# Engineering a Helical Minibinder Against Thioredoxin TrxC

The target was thioredoxin TrxC from Hyphomicrobiales.

Target sequence: MSGPTLFTCASCGRKNRAPEGKPLEAARCGVCKTPLFADHPADVDEATFKRIAGGDDLPVVVDVWAPWCGPCRTMAPAFAQAAETMKGRMRFIKVNADTAPGLMQAYGIQGIPTMLMFKGGTLVNRVSGALPAGQIVSWASQGA

Starting binder sequence: HLSRGEEMRLIRRTIRRIRRIERRLKRQYRRAQRLKERNRGDGRLAKRLQRRLTELNNAGFRARIKRIILRLRLEELEAM

Backbone model:
């Protein structure tokens, strides 16, 4: 049985429904008015990650990174490019490993950058290492 | 059966050991990085050194995450 498509606001944590008559990528949070698909992937804490990855109806691609990680910083523009390319079809978010040690343990992350892909609350794909934008899009499309 | 104080002392000691490991890994990383730079024209050596750099990054990542988890546990115990 289908219900409305749900998205968690990365800024305030509230669930939102897909807007009627407007492109999904133009949607804003009904509470805090922040765009649900920002110009750049949101950097979220572990609690917000759990809400999005566990509760969102669109596939969620997660870049696990840290400020001290050179390859992570090198991949950041490619991740943002992939997010723009797939805007409205998938959600792209970032999680700083330094602030989410529970996530590192829960998913057995052994190095960064690591991308995780979730569908319906389930981890469906993962890859470690920096990738260029086209490969991020290809990898994410394969998990869809 | 560790007391609160005993656990705190063990955690502090473990954090100090992990910081020493992190410093050693950082030195090894910088050394490998310089060696790779000096040998750009040797493709086989450069590939081996890139694998070494990746291994050192991953080891540093694991050490750092363990230290962060221990620091959080220590903060919990200190707040009791």
């Amino acid at each position: 049985m289908s219900g409305p498509t749900l998205f968690t606001c990365a800024s305030c944590g509230r669930k939102n429904r897909a807007p009627e008559g407007k492109p999904l990528e133009a949607a804003r949070c009904g509470v805090c008015k922040t765009p649900l698909f920002a110009d750049h992937p949101a950097d979220v804490d572990e609690a917000t990650f759990k809400r999005i990855a566990g509760g969102d109806d669109l596939p969620v691609v997660v870049d696990v990174w840290a400020p001290w990680c050179g390859p992570c910083r090198t991949m950041a523009p490619a991740f943002a490019q992939a997010a723009e390319t797939m805007k409205g079809r998938m959600r792209f978010i970032k999680v700083n490993a330094d602030t989410a040690p529970g996530l590192m343990q829960a998913y057995g992350i052994q190095g960064i950058p690591t991308m995780l892909m979730f569908k319906g609350g389930t981890l469906v794909n993962r890859v470690s290492g920096a990738l260029p934008a086209g490969q991020i899009v290809s990898w994410a499309s394969q998990g869809a | 059966h560790l007391s609160r104080g005993e656990e705190m002392r063990l955690i502090r000691r473990t954090i100090r050991r992990i910081r020493r490991i992190e410093r050693r890994l950082k030195r090894q990383y910088r050394r490998a990085q310089r060696l790779k730079e000096r040998n750009r024209g040797d493709g086989r050596l450069a590939k081996r050194l890139q694998r070494r750099l990746t291994e050192l990054n991953n080891a540093g990542f694991r050490a750092r995450i363990k230290r962060i988890i221990l620091r959080l546990r220590l903060e919990e115990l200190e707040a009791m």

Every structure and outcome described here was predicted by computation, and none was verified by experiment.

## Helix 2 and the target's loops

The first candidate carried Gly60→Gln in the binder's second helix, where glycine had made no lasting contact with the target. The predicted effect on binding was strongly favorable, and this design became the incumbent, the best so far and the basis for further replacements. Gln60 lay against target Trp68, and new hydrogen bonds reached the target backbone: from binder Asn57 and Asn58 to Ile112, and from binder Arg62 to Gln110. Glutamine probably supplied contact surface while steadying a helix that glycine had left flexible.

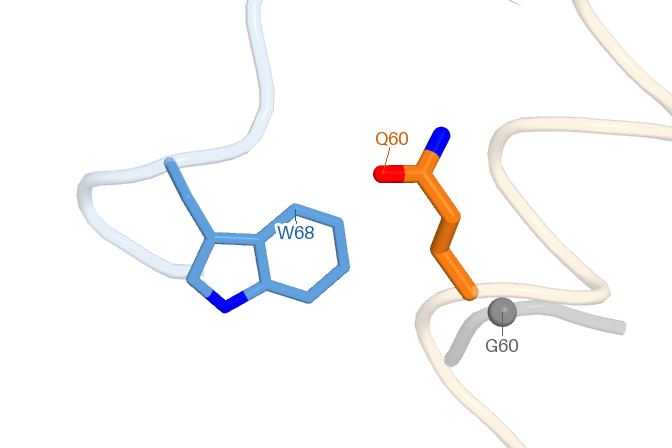
Gly60→Gln beside target Trp68, with the old side chain in gray, the new one in orange and the target residue in blue. Only one of the repeated predictions is pictured each time, with dashes for its possible hydrogen bonds; the discussion ignores those that don't recur across predictions.

The next candidate combined Arg62→Lys, Arg64→Asn and Leu72→Lys. Arg62 had bonded to target Gln110, Arg64 had rested on target Trp68 and formed a salt bridge with Asp98, and Leu72 had grazed target Pro101. Bearing these replacements, the binder was predicted to bind far less strongly. It could not be placed reliably on the target, so the loss of the arginine interactions was only a possible explanation.

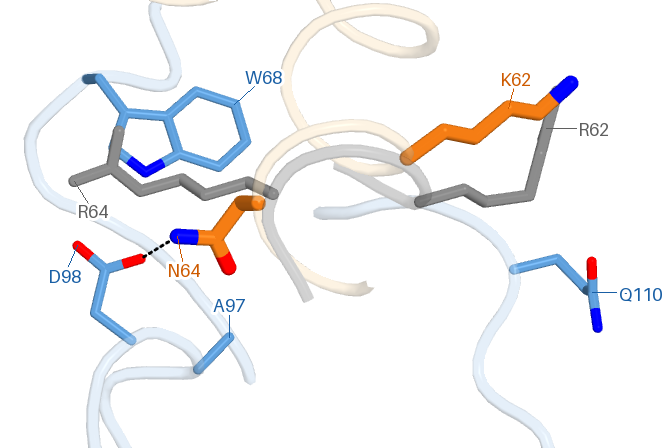
Arg64→Asn and Arg62→Lys with target Trp68, Ala97, Asp98 and Gln110.

Glu55→Phe, Asn57→His and Arg64→Ser followed. Glu55 had no stable partner, Asn57 had touched target Pro71 and bonded to the Ile112 backbone, and Arg64 had spanned target Trp68 and Asp98. The expectation from modelling was that the trio greatly weakened binding, and the incumbent stayed. No dependable complex emerged to show which replacement was responsible.

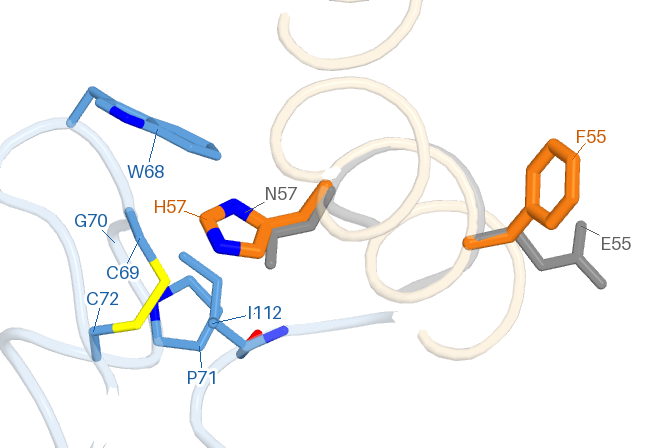
Asn57→His and Glu55→Phe, laid onto the incumbent's pose, near target Trp68, Cys69, Pro71 and Ile112.

Asn57→His was then made alone, at the same site between target Pro71 and Ile112. The modelled binder engaged the target far less tightly than the incumbent did. Histidine kept the Ile112 backbone bond but lay against target Trp68 and Cys69, while binder Asn58 lost its bond to Ile112 and binder Gln60 lost contact with Trp68. In this sequence background, the larger ring appeared to disturb its neighbors.

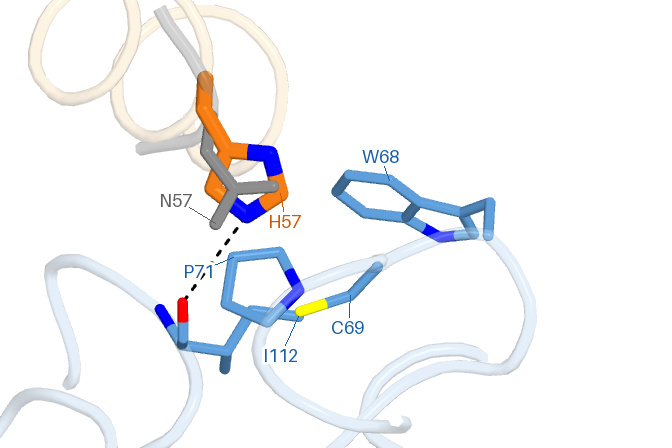
Asn57→His among target Trp68, Cys69, Pro71 and Ile112.

## The two helices around target Trp68 and Arg73

Glu22→Met and Lys26→Glu, at helix 1 positions without consistent target contacts, were combined with Arg64→Ser, which removed the arginine paired with target Asp98. Their computed effect on binding was strongly favorable, and all three were carried forward. Met22 and Ser64 both met target Trp68, Glu26 formed a salt bridge with target Arg73, and binder Tyr29 settled against target Gly70 and Pro71.

Recruiting helix 1 plausibly outweighed several costs, although no single replacement could be credited. The salt bridge from position 64 was gone, binder Asn58 lost target Gly111 and Ile112, binder Phe61 lost target Ile109, and binder Arg30 now sat near the similarly charged target Arg73.

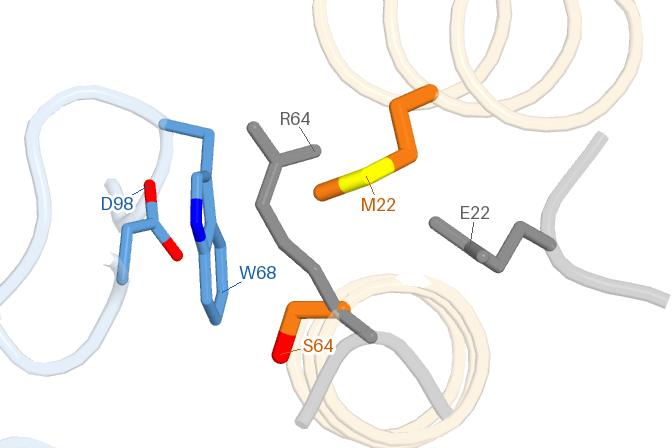
Arg64→Ser and Glu22→Met with target Trp68 and Asp98.

Another candidate carried Glu26→Trp, Tyr29→Asn and Phe61→Val. Glu26 had paired with target Arg73, Tyr29 had covered target Gly70 and Pro71, and Phe61 had nestled among target Trp68, Met104, Gln110, Gly111 and Ile112. With these replacements, the binder was predicted to bind much less strongly, and its position became uncertain. Removing an acidic partner and two engaged aromatic rings probably cost more than the new tryptophan could supply.

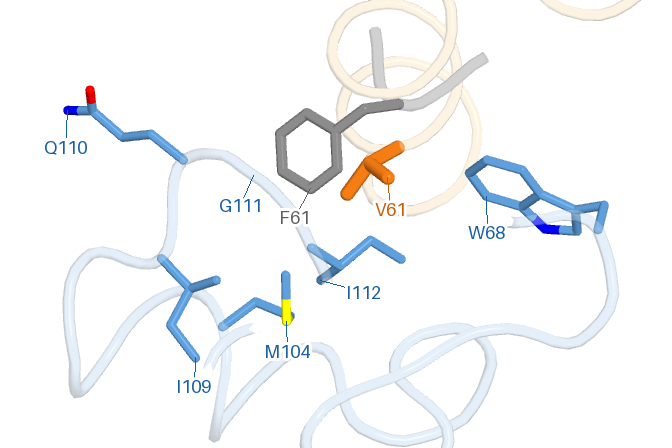
Phe61→Val with target Trp68, Met104 and Ile109 through Ile112.

Gln60→Gly removed a side chain that by now both lay against target Trp68 and hydrogen-bonded to its backbone. The prediction was that this reversal weakened binding, so glutamine stayed. Glycine scarcely reached Trp68, and a new hydrogen bond from binder Ser64 to target Asp98 apparently did not compensate. Glutamine had thus outperformed glycine in two backgrounds, which suggested a contribution of its own.

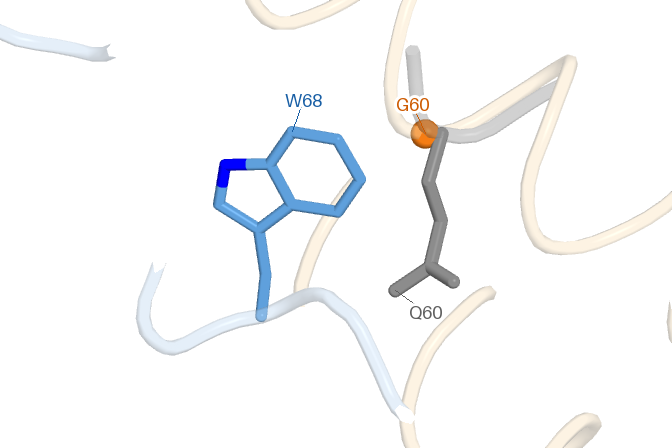
Gln60→Gly beside target Trp68.

Glu26→Asn, Arg30→Glu and Arg67→Glu redistributed charge. Glu26 had formed a salt bridge with target Arg73, Arg30 had sat near that same arginine, and Arg67 had paired with target Asp98. This binder was computed to engage the target less tightly than the incumbent. Asn26 only brushed target Trp68 and Arg73, Glu30 hardly reached Arg73, and Glu67 had no lasting partner. Losing both salt bridges likely outweighed any relief of repulsion, as well as a new bond from binder Arg71 to the Asp98 backbone.

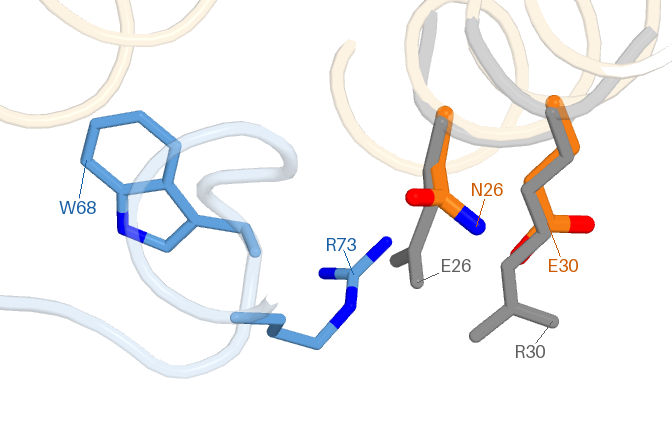
Glu26→Asn and Arg30→Glu with target Trp68 and Arg73.

## Contacts with the target backbone and Asp98

Asn57→Ile put a branched hydrocarbon in place of the amide that touched target Pro71 and bonded to the Ile112 backbone. When this replacement was made, the binder was expected to bind far worse. Isoleucine contacted target Trp68, Cys69 and Pro71, and binder Arg71 gained a bond to the target Asp98 backbone, but the Ile112 bond disappeared. Nonpolar contact seemed a poor substitute, since covering a backbone polar group without giving it a partner is generally costly.

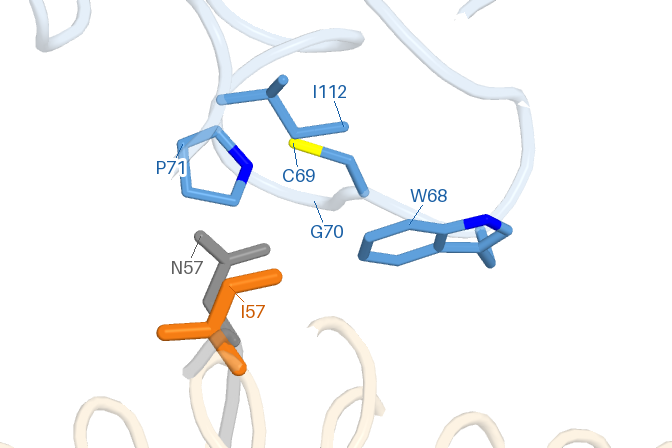
Asn57→Ile with target Trp68 through Pro71 and Ile112.

Gln33→Asn, Gln60→Phe and Ile68→Met came next. Gln33 had skimmed target Thr74, Gln60 had bonded to the target Trp68 backbone, and binder Ile68 had leaned on target Asp98. The predicted effect on binding was severely detrimental, and no trustworthy arrangement of the complex was found. A phenylalanine side chain cannot reproduce glutamine's hydrogen bond, which may have contributed.

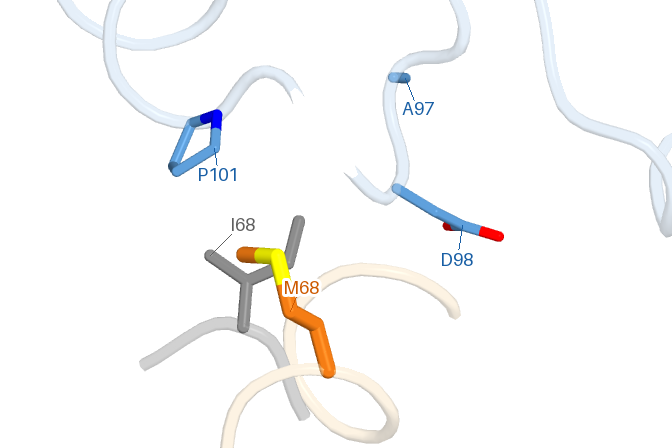
Ile68→Met with target Ala97, Asp98 and Pro101.

Tyr29→Glu, Ser64→Asp and Arg71→Glu introduced acids where Tyr29 had met target Gly70 and Pro71, Ser64 had met target Trp68, and Arg71 had lightly touched target Asp98. Bearing them, the binder was computed to bind far less strongly and had no well-defined placement. Carboxylates at positions 64 and 71 might have repelled Asp98, compounding the loss of the tyrosine ring.

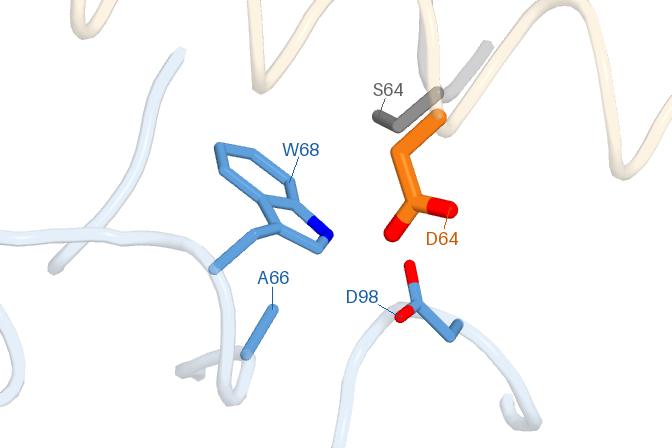
Ser64→Asp, laid onto the incumbent's pose, near target Ala66, Trp68 and Asp98.

## Binder Phe61 and the surrounding rim

Gln60→Met, Phe61→Tyr and Ser64→Val altered a group of binder residues that all touched target Trp68, with Phe61 also reaching target Met104 and the Gln110–Ile112 loop. Modelling suggested that they weakened binding greatly. Without a reliable structure, the reasons remained conjectural: methionine lacked the amide of Gln60, tyrosine added a hydroxyl to a largely nonpolar site, and valine generally suits helices poorly.

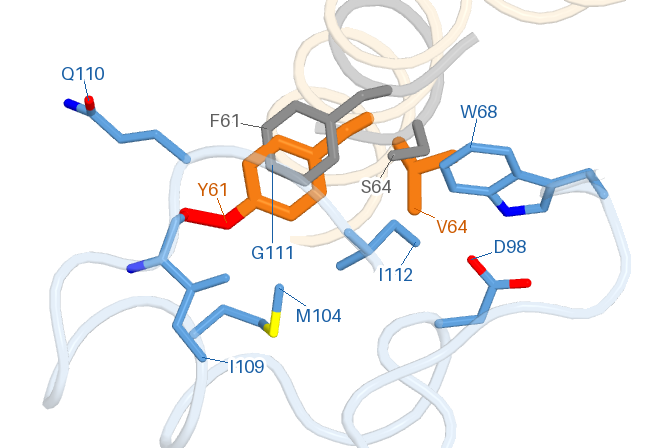
Phe61→Tyr and Ser64→Val with target Trp68, Asp98, Met104 and Ile109 through Ile112.

Gln33→Arg changed a helix 1 residue in glancing contact with target Thr74. The resulting binder was predicted to engage the target less tightly than the incumbent. Arginine touched Thr74 just as lightly, so the contacts did not explain the decline.

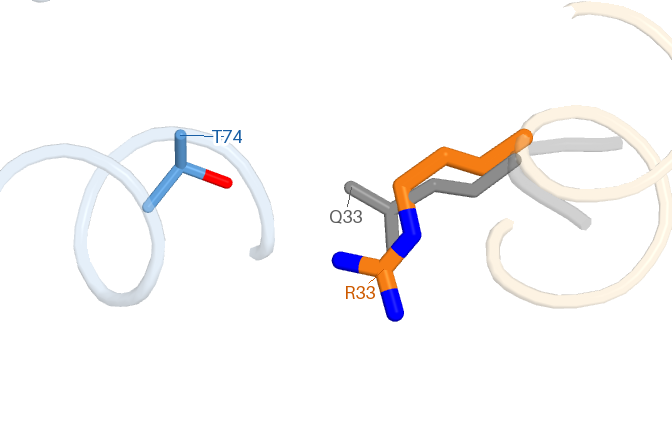
Gln33→Arg beside target Thr74.

Gln60→Leu, Phe61→Met and Ile68→Lys replaced the amide bonded to target Trp68, the ring between target Trp68 and Ile112, and the side chain resting on target Asp98. Once these were made, the binder was expected to bind far worse, and its location on the target was unresolved. Leucine could not supply the side-chain hydrogen bond, and flexible methionine may have filled the site less well than a flat ring.

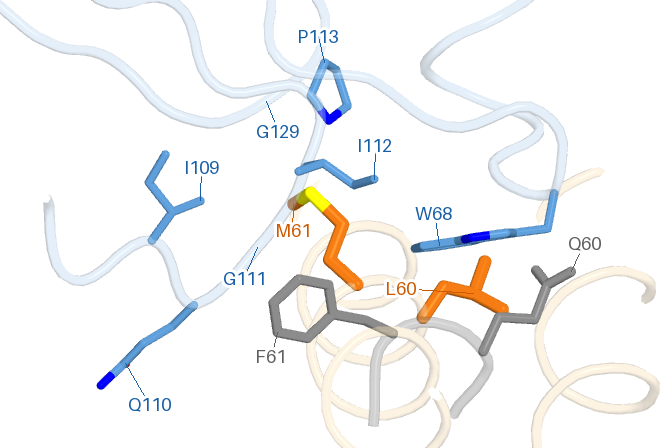
Phe61→Met and Gln60→Leu with target Trp68, Ile109 through Pro113, and Gly129.

Arg30→Leu, Phe61→Leu and Arg67→Leu removed the positive charge near target Arg73, the ring beside target Trp68 and the partner of target Asp98. The computed effect on binding was strongly detrimental, with no convincing bound structure. Any benefit from reduced repulsion was probably smaller than the cost of losing the aromatic surface and the salt bridge.

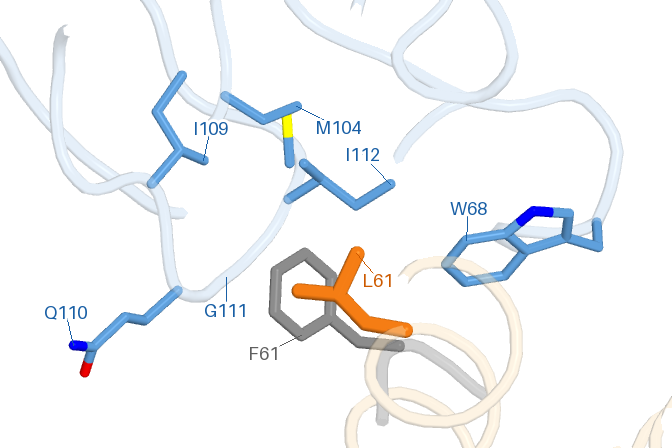
Phe61→Leu with target Trp68, Met104 and Ile109 through Ile112.

Phe61→Ser, Ile68→Val and Leu72→Gln ran along one face of helix 2, whose residues had met the target around Trp68, Asp98 and Pro101, respectively. Carrying these replacements, the binder was predicted to bind much less strongly. Its contacts could not be assigned with confidence, but smaller or more polar side chains presumably stripped this face of much of its hydrophobic surface.

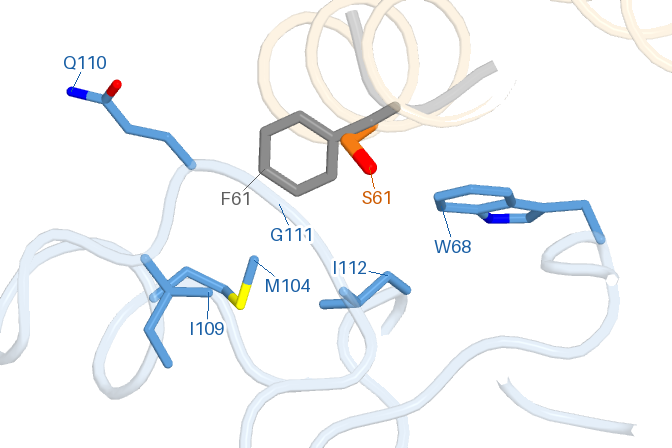
Phe61→Ser with target Trp68, Met104 and Ile109 through Ile112.

Gln33→Glu, Asn57→His and Ile68→Gln were also tried together. Gln33 had grazed target Thr74, Asn57 had touched target Pro71 and bonded to the Ile112 backbone, and Ile68 had rested on target Asp98. The prediction was that they strengthened binding, and the candidate became the incumbent. His57 kept the backbone bond while fitting against target Cys69, Pro71 and Ile112. Gln68 bonded to the target Ala97 backbone and touched Pro101, whereas Glu33 made no persistent contact.

Histidine had fared badly when introduced alone, but here it contacted Pro71 and no longer lay against Trp68. Either its companion replacements or the earlier recruitment of helix 1 may have allowed that fit, and the gain could not be assigned to one residue.

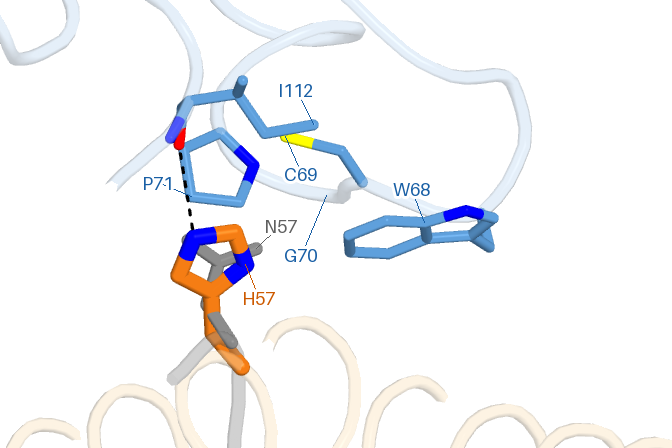
Asn57→His with target Trp68 through Pro71 and Ile112.

## The interface as a whole

This last candidate was the best overall, with a confidently modelled interface and far better predicted binding than the starting design. It retained Glu22→Met, Lys26→Glu, Gln33→Glu, Asn57→His, Gly60→Gln, Arg64→Ser and Ile68→Gln.

Final binder sequence: HLSRGEEMRLIRRTIRRIRRIMRRLERQYRRAERLKERNRGDGRLAKRLQRRLTELHNAQFRASIKRQILRLRLEELEAM

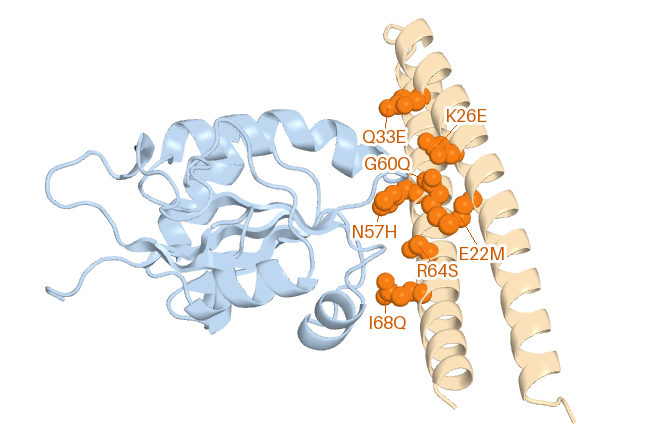
The final complex, with the target in pale blue, the binder in pale orange and side chains that differ from the start as orange spheres.

The predictions favored a binder that surrounded target Trp68 and hydrogen-bonded to nearby backbone. The clearest evidence, from single replacements, supported glutamine at binder position 60 and a side chain at 57 able to bond to target Ile112, either asparagine or, in a suitable background, histidine. Phenylalanine at 61 linked target Trp68, Met104 and the Gln110–Ile112 loop. Every candidate that replaced it fared far worse, although each also carried other changes.

Around this center, the favored binder placed Met22 and a small Ser64 against target Trp68, Tyr29 against target Gly70, a positive Arg67 opposite target Asp98, and Gln68 and Leu72 against target Pro101, with Gln68 also bonding to the Ala97 backbone. These preferences rested on combined replacements and were less certain. The salt bridge from binder Glu26 to target Arg73 was not among the final contacts.

The predictions argued against glycine at binder position 60, isoleucine at 57 and arginine at 33. More tentatively, they disfavored acids facing target Asp98, any departure from phenylalanine at 61, and nonpolar replacements for the hydrogen-bonding amide at 60.